User: The target is a Paenibacillus DNA polymerase III beta sliding clamp C-terminal domain-containing protein.

Target sequence: MSKTLSKVDILSKFGKLFAYTGESRPILQGIHYGTNGIAFVTNAHFALRVSGMHNFQQPVTLNAKTGQPIEGVYPDLSRIFPTDFLEEFEISQAEVPEALLAAQCTAAVAVRLSKKVPTARLEIDDGIIYLSVDSQYPDLTLSAKIGDAPVKSKSLRTFNAEYFSTALAVFEAANTAVTLRLRGPNDPIVLSSDTGIDVLILPYRVSS

Starting minibinder: MKNKPLTKNEAKIIFEALEVYEKGSPKEFEKFLKKKEHLLSPSTVKFIKELFKLMLKEKKEEEEKEFR

Here is the predicted structure of the unmutated complex.
Amino acid sequence: MSKTLSKVDILSKFGKLFAYTGESRPILQGIHYGTNGIAFVTNAHFALRVSGMHNFQQPVTLNAKTGQPIEGVYPDLSRIFPTDFLEEFEISQAEVPEALLAAQCTAAVAVRLSKKVPTARLEIDDGIIYLSVDSQYPDLTLSAKIGDAPVKSKSLRTFNAEYFSTALAVFEAANTAVTLRLRGPNDPIVLSSDTGIDVLILPYRVSS
Amino acid sequence: MKNKPLTKNEAKIIFEALEVYEKGSPKEFEKFLKKKEHLLSPSTVKFIKELFKLMLKEKKEEEEKEFR
């Protein structure tokens, strides 16, 4: 029925949304395929890691838009992904489409209400996880639930609204549950599946 | 205090309304909203109407810049 995308198809469909689009760092315009069955793609603000790929004999980086080889050494992103987390919360496979709608709505509103870059806040409060628009207008804002966090603590993290939406779209396409993995409020967010798909999102710094 | 987070249905309606605005016209947006607003809480209706006013103001300002 619903088509579950393979890892190859996920990289083909979403790789260009993660890749760097400028000219100053050509190697980041590509998807990197290592010899260890792990592929990476990043724009230096968020990253997609796909594990369990075919082992290549030599590493190769292919332009995310054109598929053409790019020469150079791709940065070692494995050291960027944290290995320990303070909190982890699951969004079930059945709930991922609803969470994606919430993220898409939040991003679409943020485009109109944020100052320069569309930003949203990932908030945990009163046992729920939600996205709220980082609005330049204090009395004109919006929030939408994306999951549950059975904790009493409160937290808030600011991110590019489009990166979170893009990440959830990957997991919807993979037809998996996703684990939201958190450290401190200024640390990256990681979204992971048990199937070897991970997305890292760096926090956005909002100047006051 | 804080507005309650949108329900699933409300988030869908707002997202669809914004797509109507982008791919159609302000007139089509108003038509869509009139059809759907009974499915939204009063605070959400107030929000989307204020957002619409802002989007119209920004569109008018952009058109005036291009003319000059």

All structures and binding effects discussed here are computed predictions, not measurements.

What does the binder swap F15I do?

Model: Phe15, in helix 1, rests against target Gln104, Cys105 and Ala108. The mutant scores above the start and becomes the parent sequence. Ile15 gives up Ala108, while binder Asn3, Ala11 and Lys46 gain contacts, so a smaller side chain may let the binder settle differently.

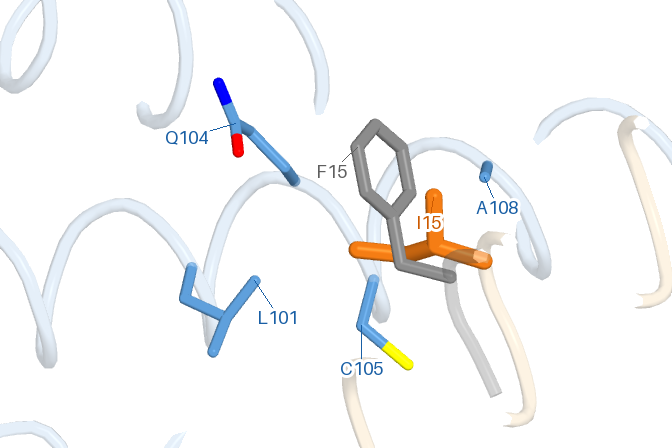
F15I near target Gln104, Cys105 and Ala108, with the old side chain gray, the new orange and target residues blue. Only one of the repeated predictions is pictured each time, with dashes for its possible hydrogen bonds; the text counts only contacts that most of the models share.

User: What about K4P with E50V?

Model: Loop residue Lys4 grazes target Ser143, and Glu50 in helix 3 meets target Tyr137 and Leu140. The pair scores about level, so the parent sequence stays. Both replacements keep those contacts, suggesting neither charge is essential.

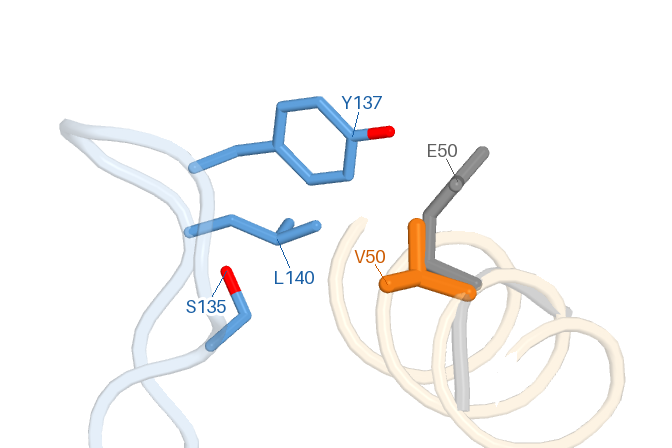
E50V beside target Tyr137 and Leu140.

User: And F47Y?

Model: Phe47, in helix 3, lies against target Val109, Asp134, Ser135 and Leu140 through Leu142. Predicted affinity is essentially unchanged, and Phe47 stays. Tyrosine keeps these contacts and hydrogen bonds to the backbone of target Val133 and Asp134, perhaps just repaying the cost of taking its hydroxyl from water.

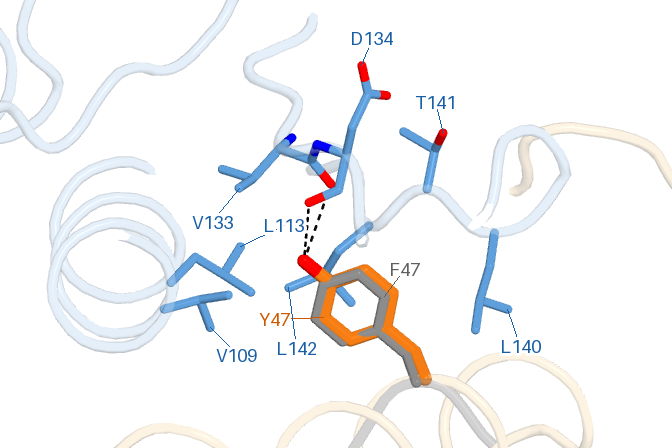
F47Y among target Val109, Val133, Asp134 and Leu142.

User: How do K2H and P5S fare together?

Model: In the binder's opening loop, Lys2 forms salt bridges with target Glu123 and Asp125, and Pro5 skims target Ser143 through Lys145. This mutant is inferior by the score. Ser5 hydrogen bonds to the Lys145 backbone, but His2 has no stable partner. Lost charge pairing or a floppier loop could be responsible.

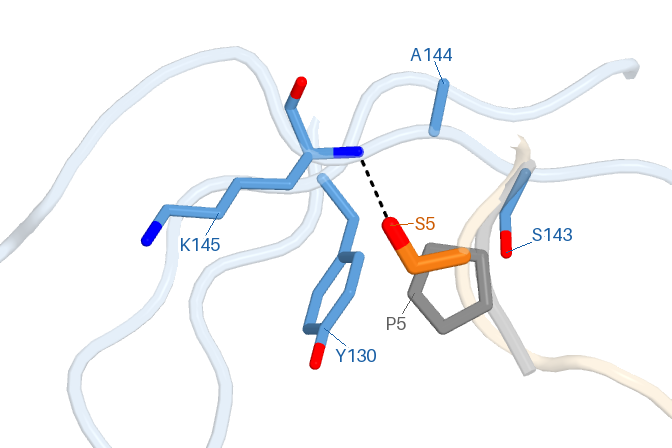
P5S near target Tyr130 and Lys145.

User: What about F47W with E62M?

Model: Phe47 covers the target patch around Val109 and Leu142, while Glu62 brushes target Lys115. The swaps are expected to reduce affinity. Trp47 hydrogen bonds to the target's Thr141 backbone but leaves Asp134 and Ser135, and Met62 holds no lasting contact. The larger ring may fit poorly, though its effect is not isolated.

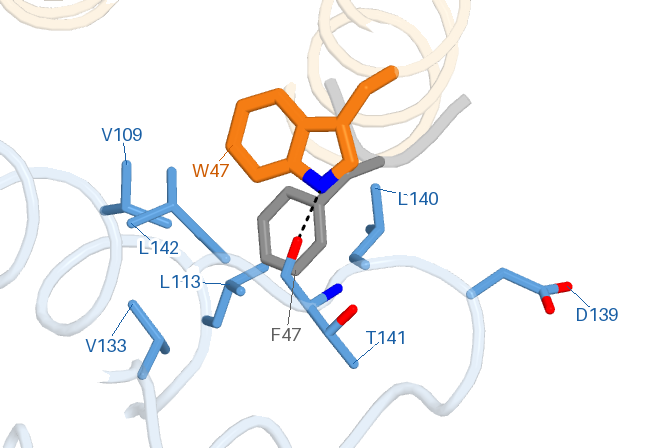
F47W beside target Val109, Thr141 and Leu142.

User: What does A11K do?

Model: Ala11, in helix 1, sits against target Leu101 and Cys105. The mutant scores below the parent sequence. Lys11 adds a salt bridge to target Glu98 and touches Ala102, but a long, charged side chain probably suits this snug, nonpolar spot poorly.

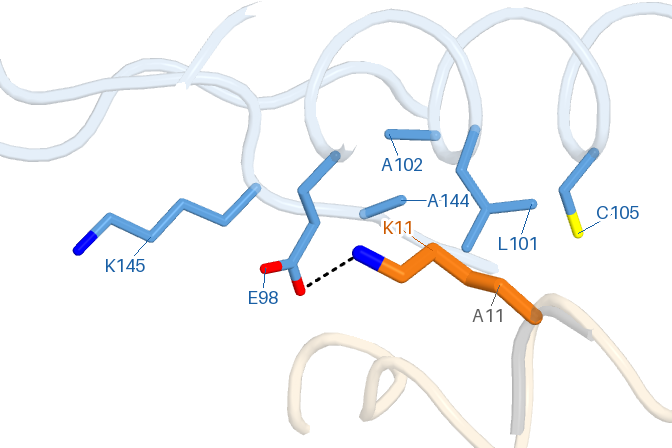
A11K near target Glu98, Leu101 and Cys105.

User: And F47N?

Model: The Phe47 ring spans target Val109, Asp134, Ser135 and Leu140 through Leu142. The score hardly moves, and the parent sequence stands. Asn47 retains only the Leu140 to Leu142 stretch, where hydrogen bonds to Thr141 may offset the lost packing.

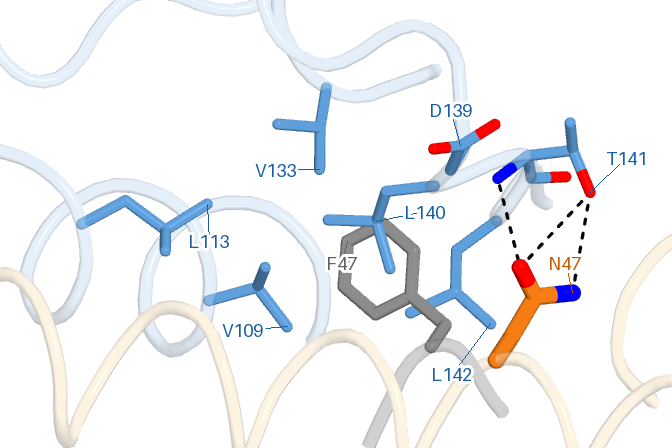
F47N beside target Leu140, Thr141 and Leu142.

User: What happens with L18M plus E50D?

Model: Leu18, in helix 1, touches target Ala108 and Val109, and Glu50 touches target Tyr137 and Leu140. The mutant roughly ties and is not kept. Met18 holds only Ala108, and Asp50 just grazes Leu140. A new salt bridge from binder Glu58 to target Arg112 may compensate.

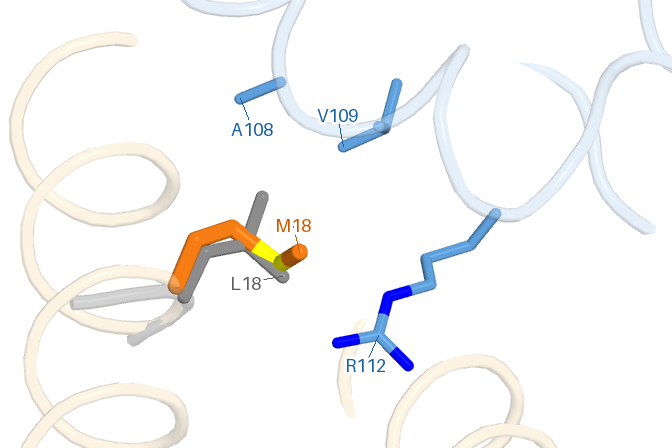
L18M near target Ala108, Val109 and Arg112.

User: And K2N with L51I?

Model: Lys2 pairs with target Glu123 and Asp125, while Leu51 in helix 3 nestles against target Val109, Arg112 and Leu113. By the score, the mutant is inferior. Asn2 merely brushes target Thr141, and Ile51 keeps only Leu113. Either the missing salt bridges or the thinner packing could explain it.

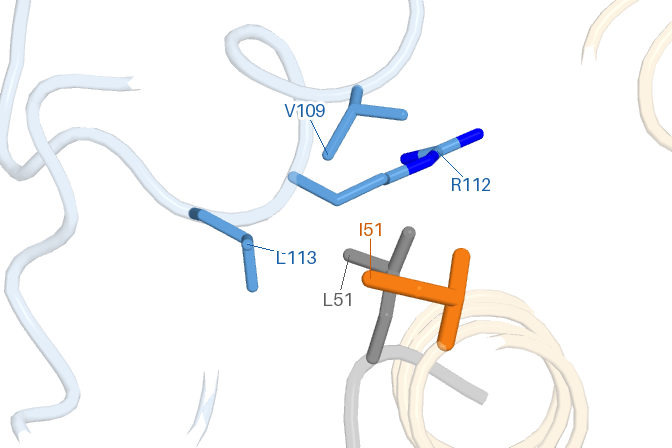
L51I beside target Val109, Arg112 and Leu113.

User: How about L51M with E58N?

Model: Leu51 occupies that same patch, and Glu58, further along helix 3, leans on target Lys115. Affinity is expected to fall. Met51 loses target Arg112, and Asn58 has no steady partner. Leucine's shape may matter, but neither swap is tested alone.

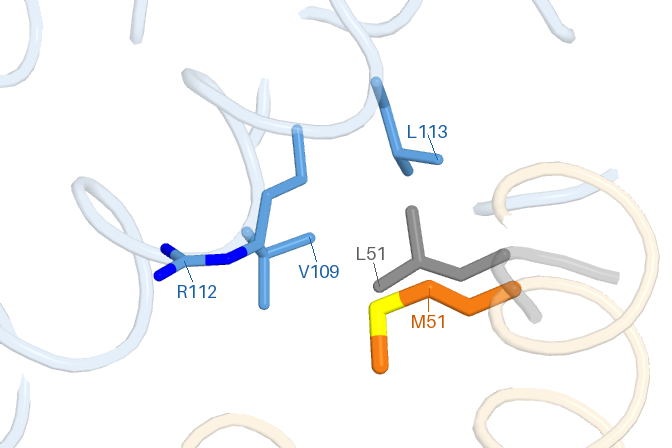
L51M facing target Val109, Arg112 and Leu113.

User: What do L6W and E58D do?

Model: Loop residue Leu6 touches target Leu142 and Ala144 and pairs backbone to backbone with Ser143, while Glu58 meets target Lys115. This mutant scores far below the parent sequence. Trp6 keeps the pairing and also reaches target Cys105, while Asp58 only skims target Arg112 and Lys115. The contacts do not explain so large a drop, though tryptophan may crowd the site.

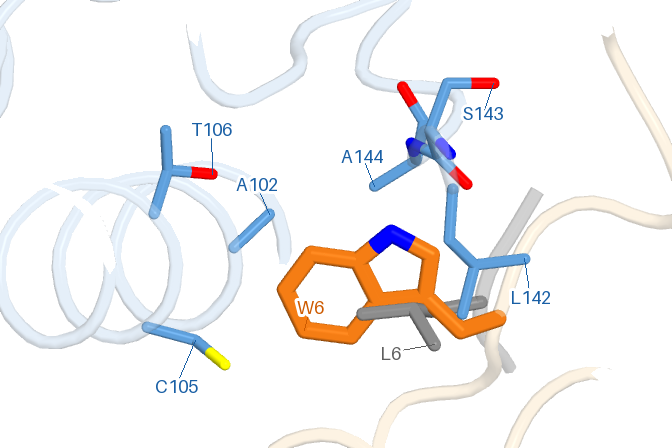
L6W among target Cys105, Leu142, Ser143 and Ala144.

User: And L18R?

Model: Leu18 lies on target Ala108 and Val109. The swap is expected to reduce affinity sharply. Arg18 keeps only Ala108, and its positive charge is probably unwelcome on a nonpolar patch near target Arg112.

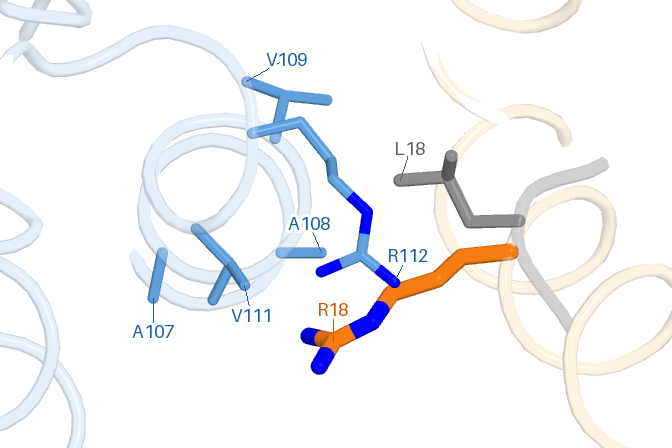
L18R near target Ala108, Val109 and Arg112.

User: What about E22D with L54H?

Model: Glu22, in helix 1, has no stable contact in the parent sequence, and Leu54, in helix 3, touches target Leu113 and Gln136. The mutant is superior by the score, so both swaps join F15I in the parent sequence. Asp22 forms a salt bridge with target Arg112, and His54 lies against target Leu113, Tyr137 and Leu140. The shorter acid, the flat ring or both may fit better.

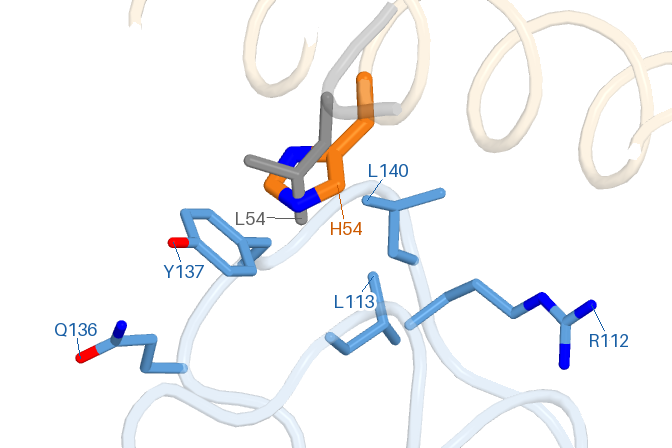
L54H among target Leu113, Gln136, Tyr137 and Leu140.

User: What does E50K do?

Model: Glu50 now touches target Leu140 and sits near the like-charged Asp139. The mutant scores about the same and is not adopted. Lys50 contacts Asp139 but leaves Leu140, so relieved repulsion may be balanced by lost packing.

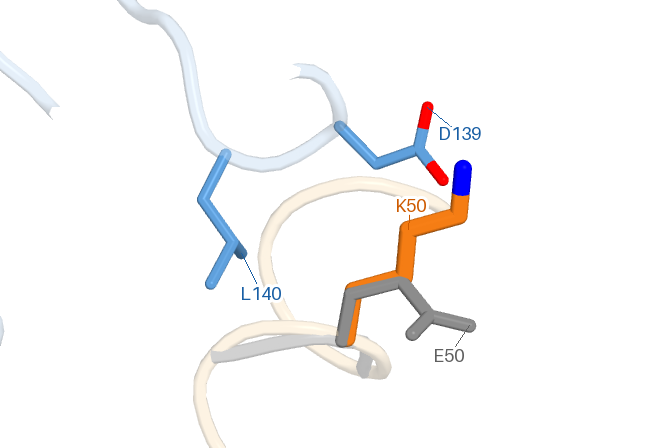
E50K beside target Asp139 and Leu140.

User: And L18E?

Model: Leu18 now rests on target Ala108 and Arg112. This swap scores below the parent sequence. Glu18 keeps both contacts and forms a salt bridge with Arg112, which apparently does not repay the cost of partly burying a charge.

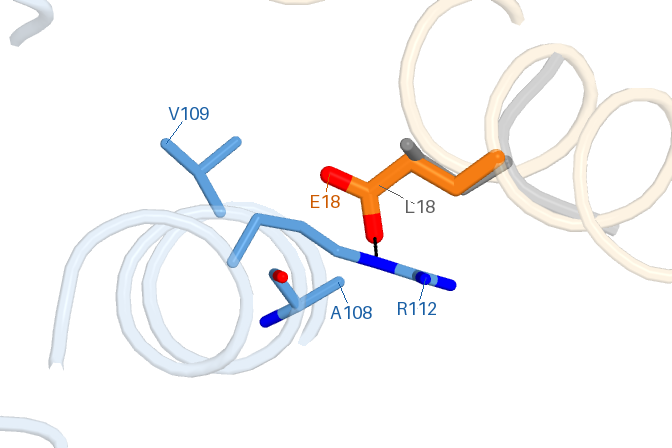
L18E near target Ala108 and Arg112.

User: How do I14L and H54N fare?

Model: Ile14, in helix 1, touches target Cys105, and His54 meets target Leu113, Tyr137 and Leu140. Together the swaps are expected to reduce affinity. Leu14 adds target Val109 and Leu142, but Asn54 only grazes Leu113 and Tyr137. Losing the ring is a plausible cause, although Leu14 may contribute.

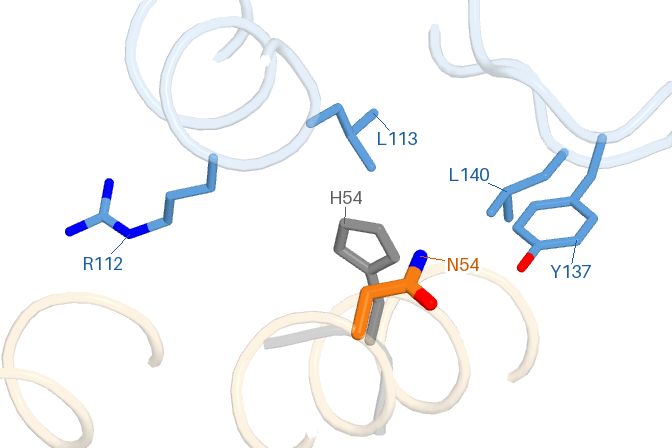
H54N beside target Leu113, Tyr137 and Leu140.

User: What about I15M?

Model: Ile15 contacts target Gln104 and Cys105. Predicted affinity stays about even, so Ile15 remains. Met15 also reaches target Ala108, as phenylalanine does, suggesting that this contact adds little.

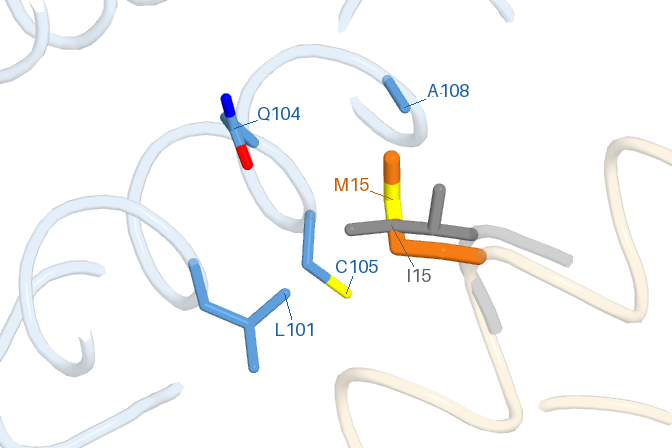
I15M near target Gln104, Cys105 and Ala108.

User: Which design is best overall, and what does this target want?

Model: The best by prediction carries F15I, E22D and L54H. It scores above the start, and its interface is modelled with confidence.

Final sequence: MKNKPLTKNEAKIIIEALEVYDKGSPKEFEKFLKKKEHLLSPSTVKFIKELFKHMLKEKKEEEEKEFR

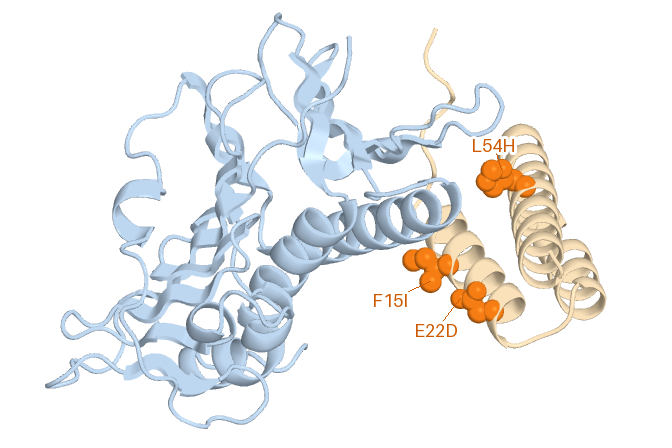
The final complex, with the target pale blue, the binder pale orange and the side chains changed by F15I, E22D and L54H as orange spheres.

The predictions favor a nonpolar helix 1 face along the target helix from Leu101 to Val109: small Ala11, isoleucine or methionine at 15, and leucine at 18, where methionine appears tolerated. In helix 3, position 47 accepts phenylalanine, tyrosine or hydrogen-bonding asparagine against target Leu140 through Leu142.

Evidence from paired swaps is less certain. It favors Lys2 near target Glu123, Leu6 beside the target's Ser143 strand, Asp22 facing target Arg112, and Leu51 and His54 around target Leu113. Binder position 50 is permissive.

The predictions argue against lysine at 11, either charge at 18 and, more tentatively, tryptophan at 6 or 47. Charges appear best placed at the edge of the interface, since even a new salt bridge does not rescue one on the nonpolar face.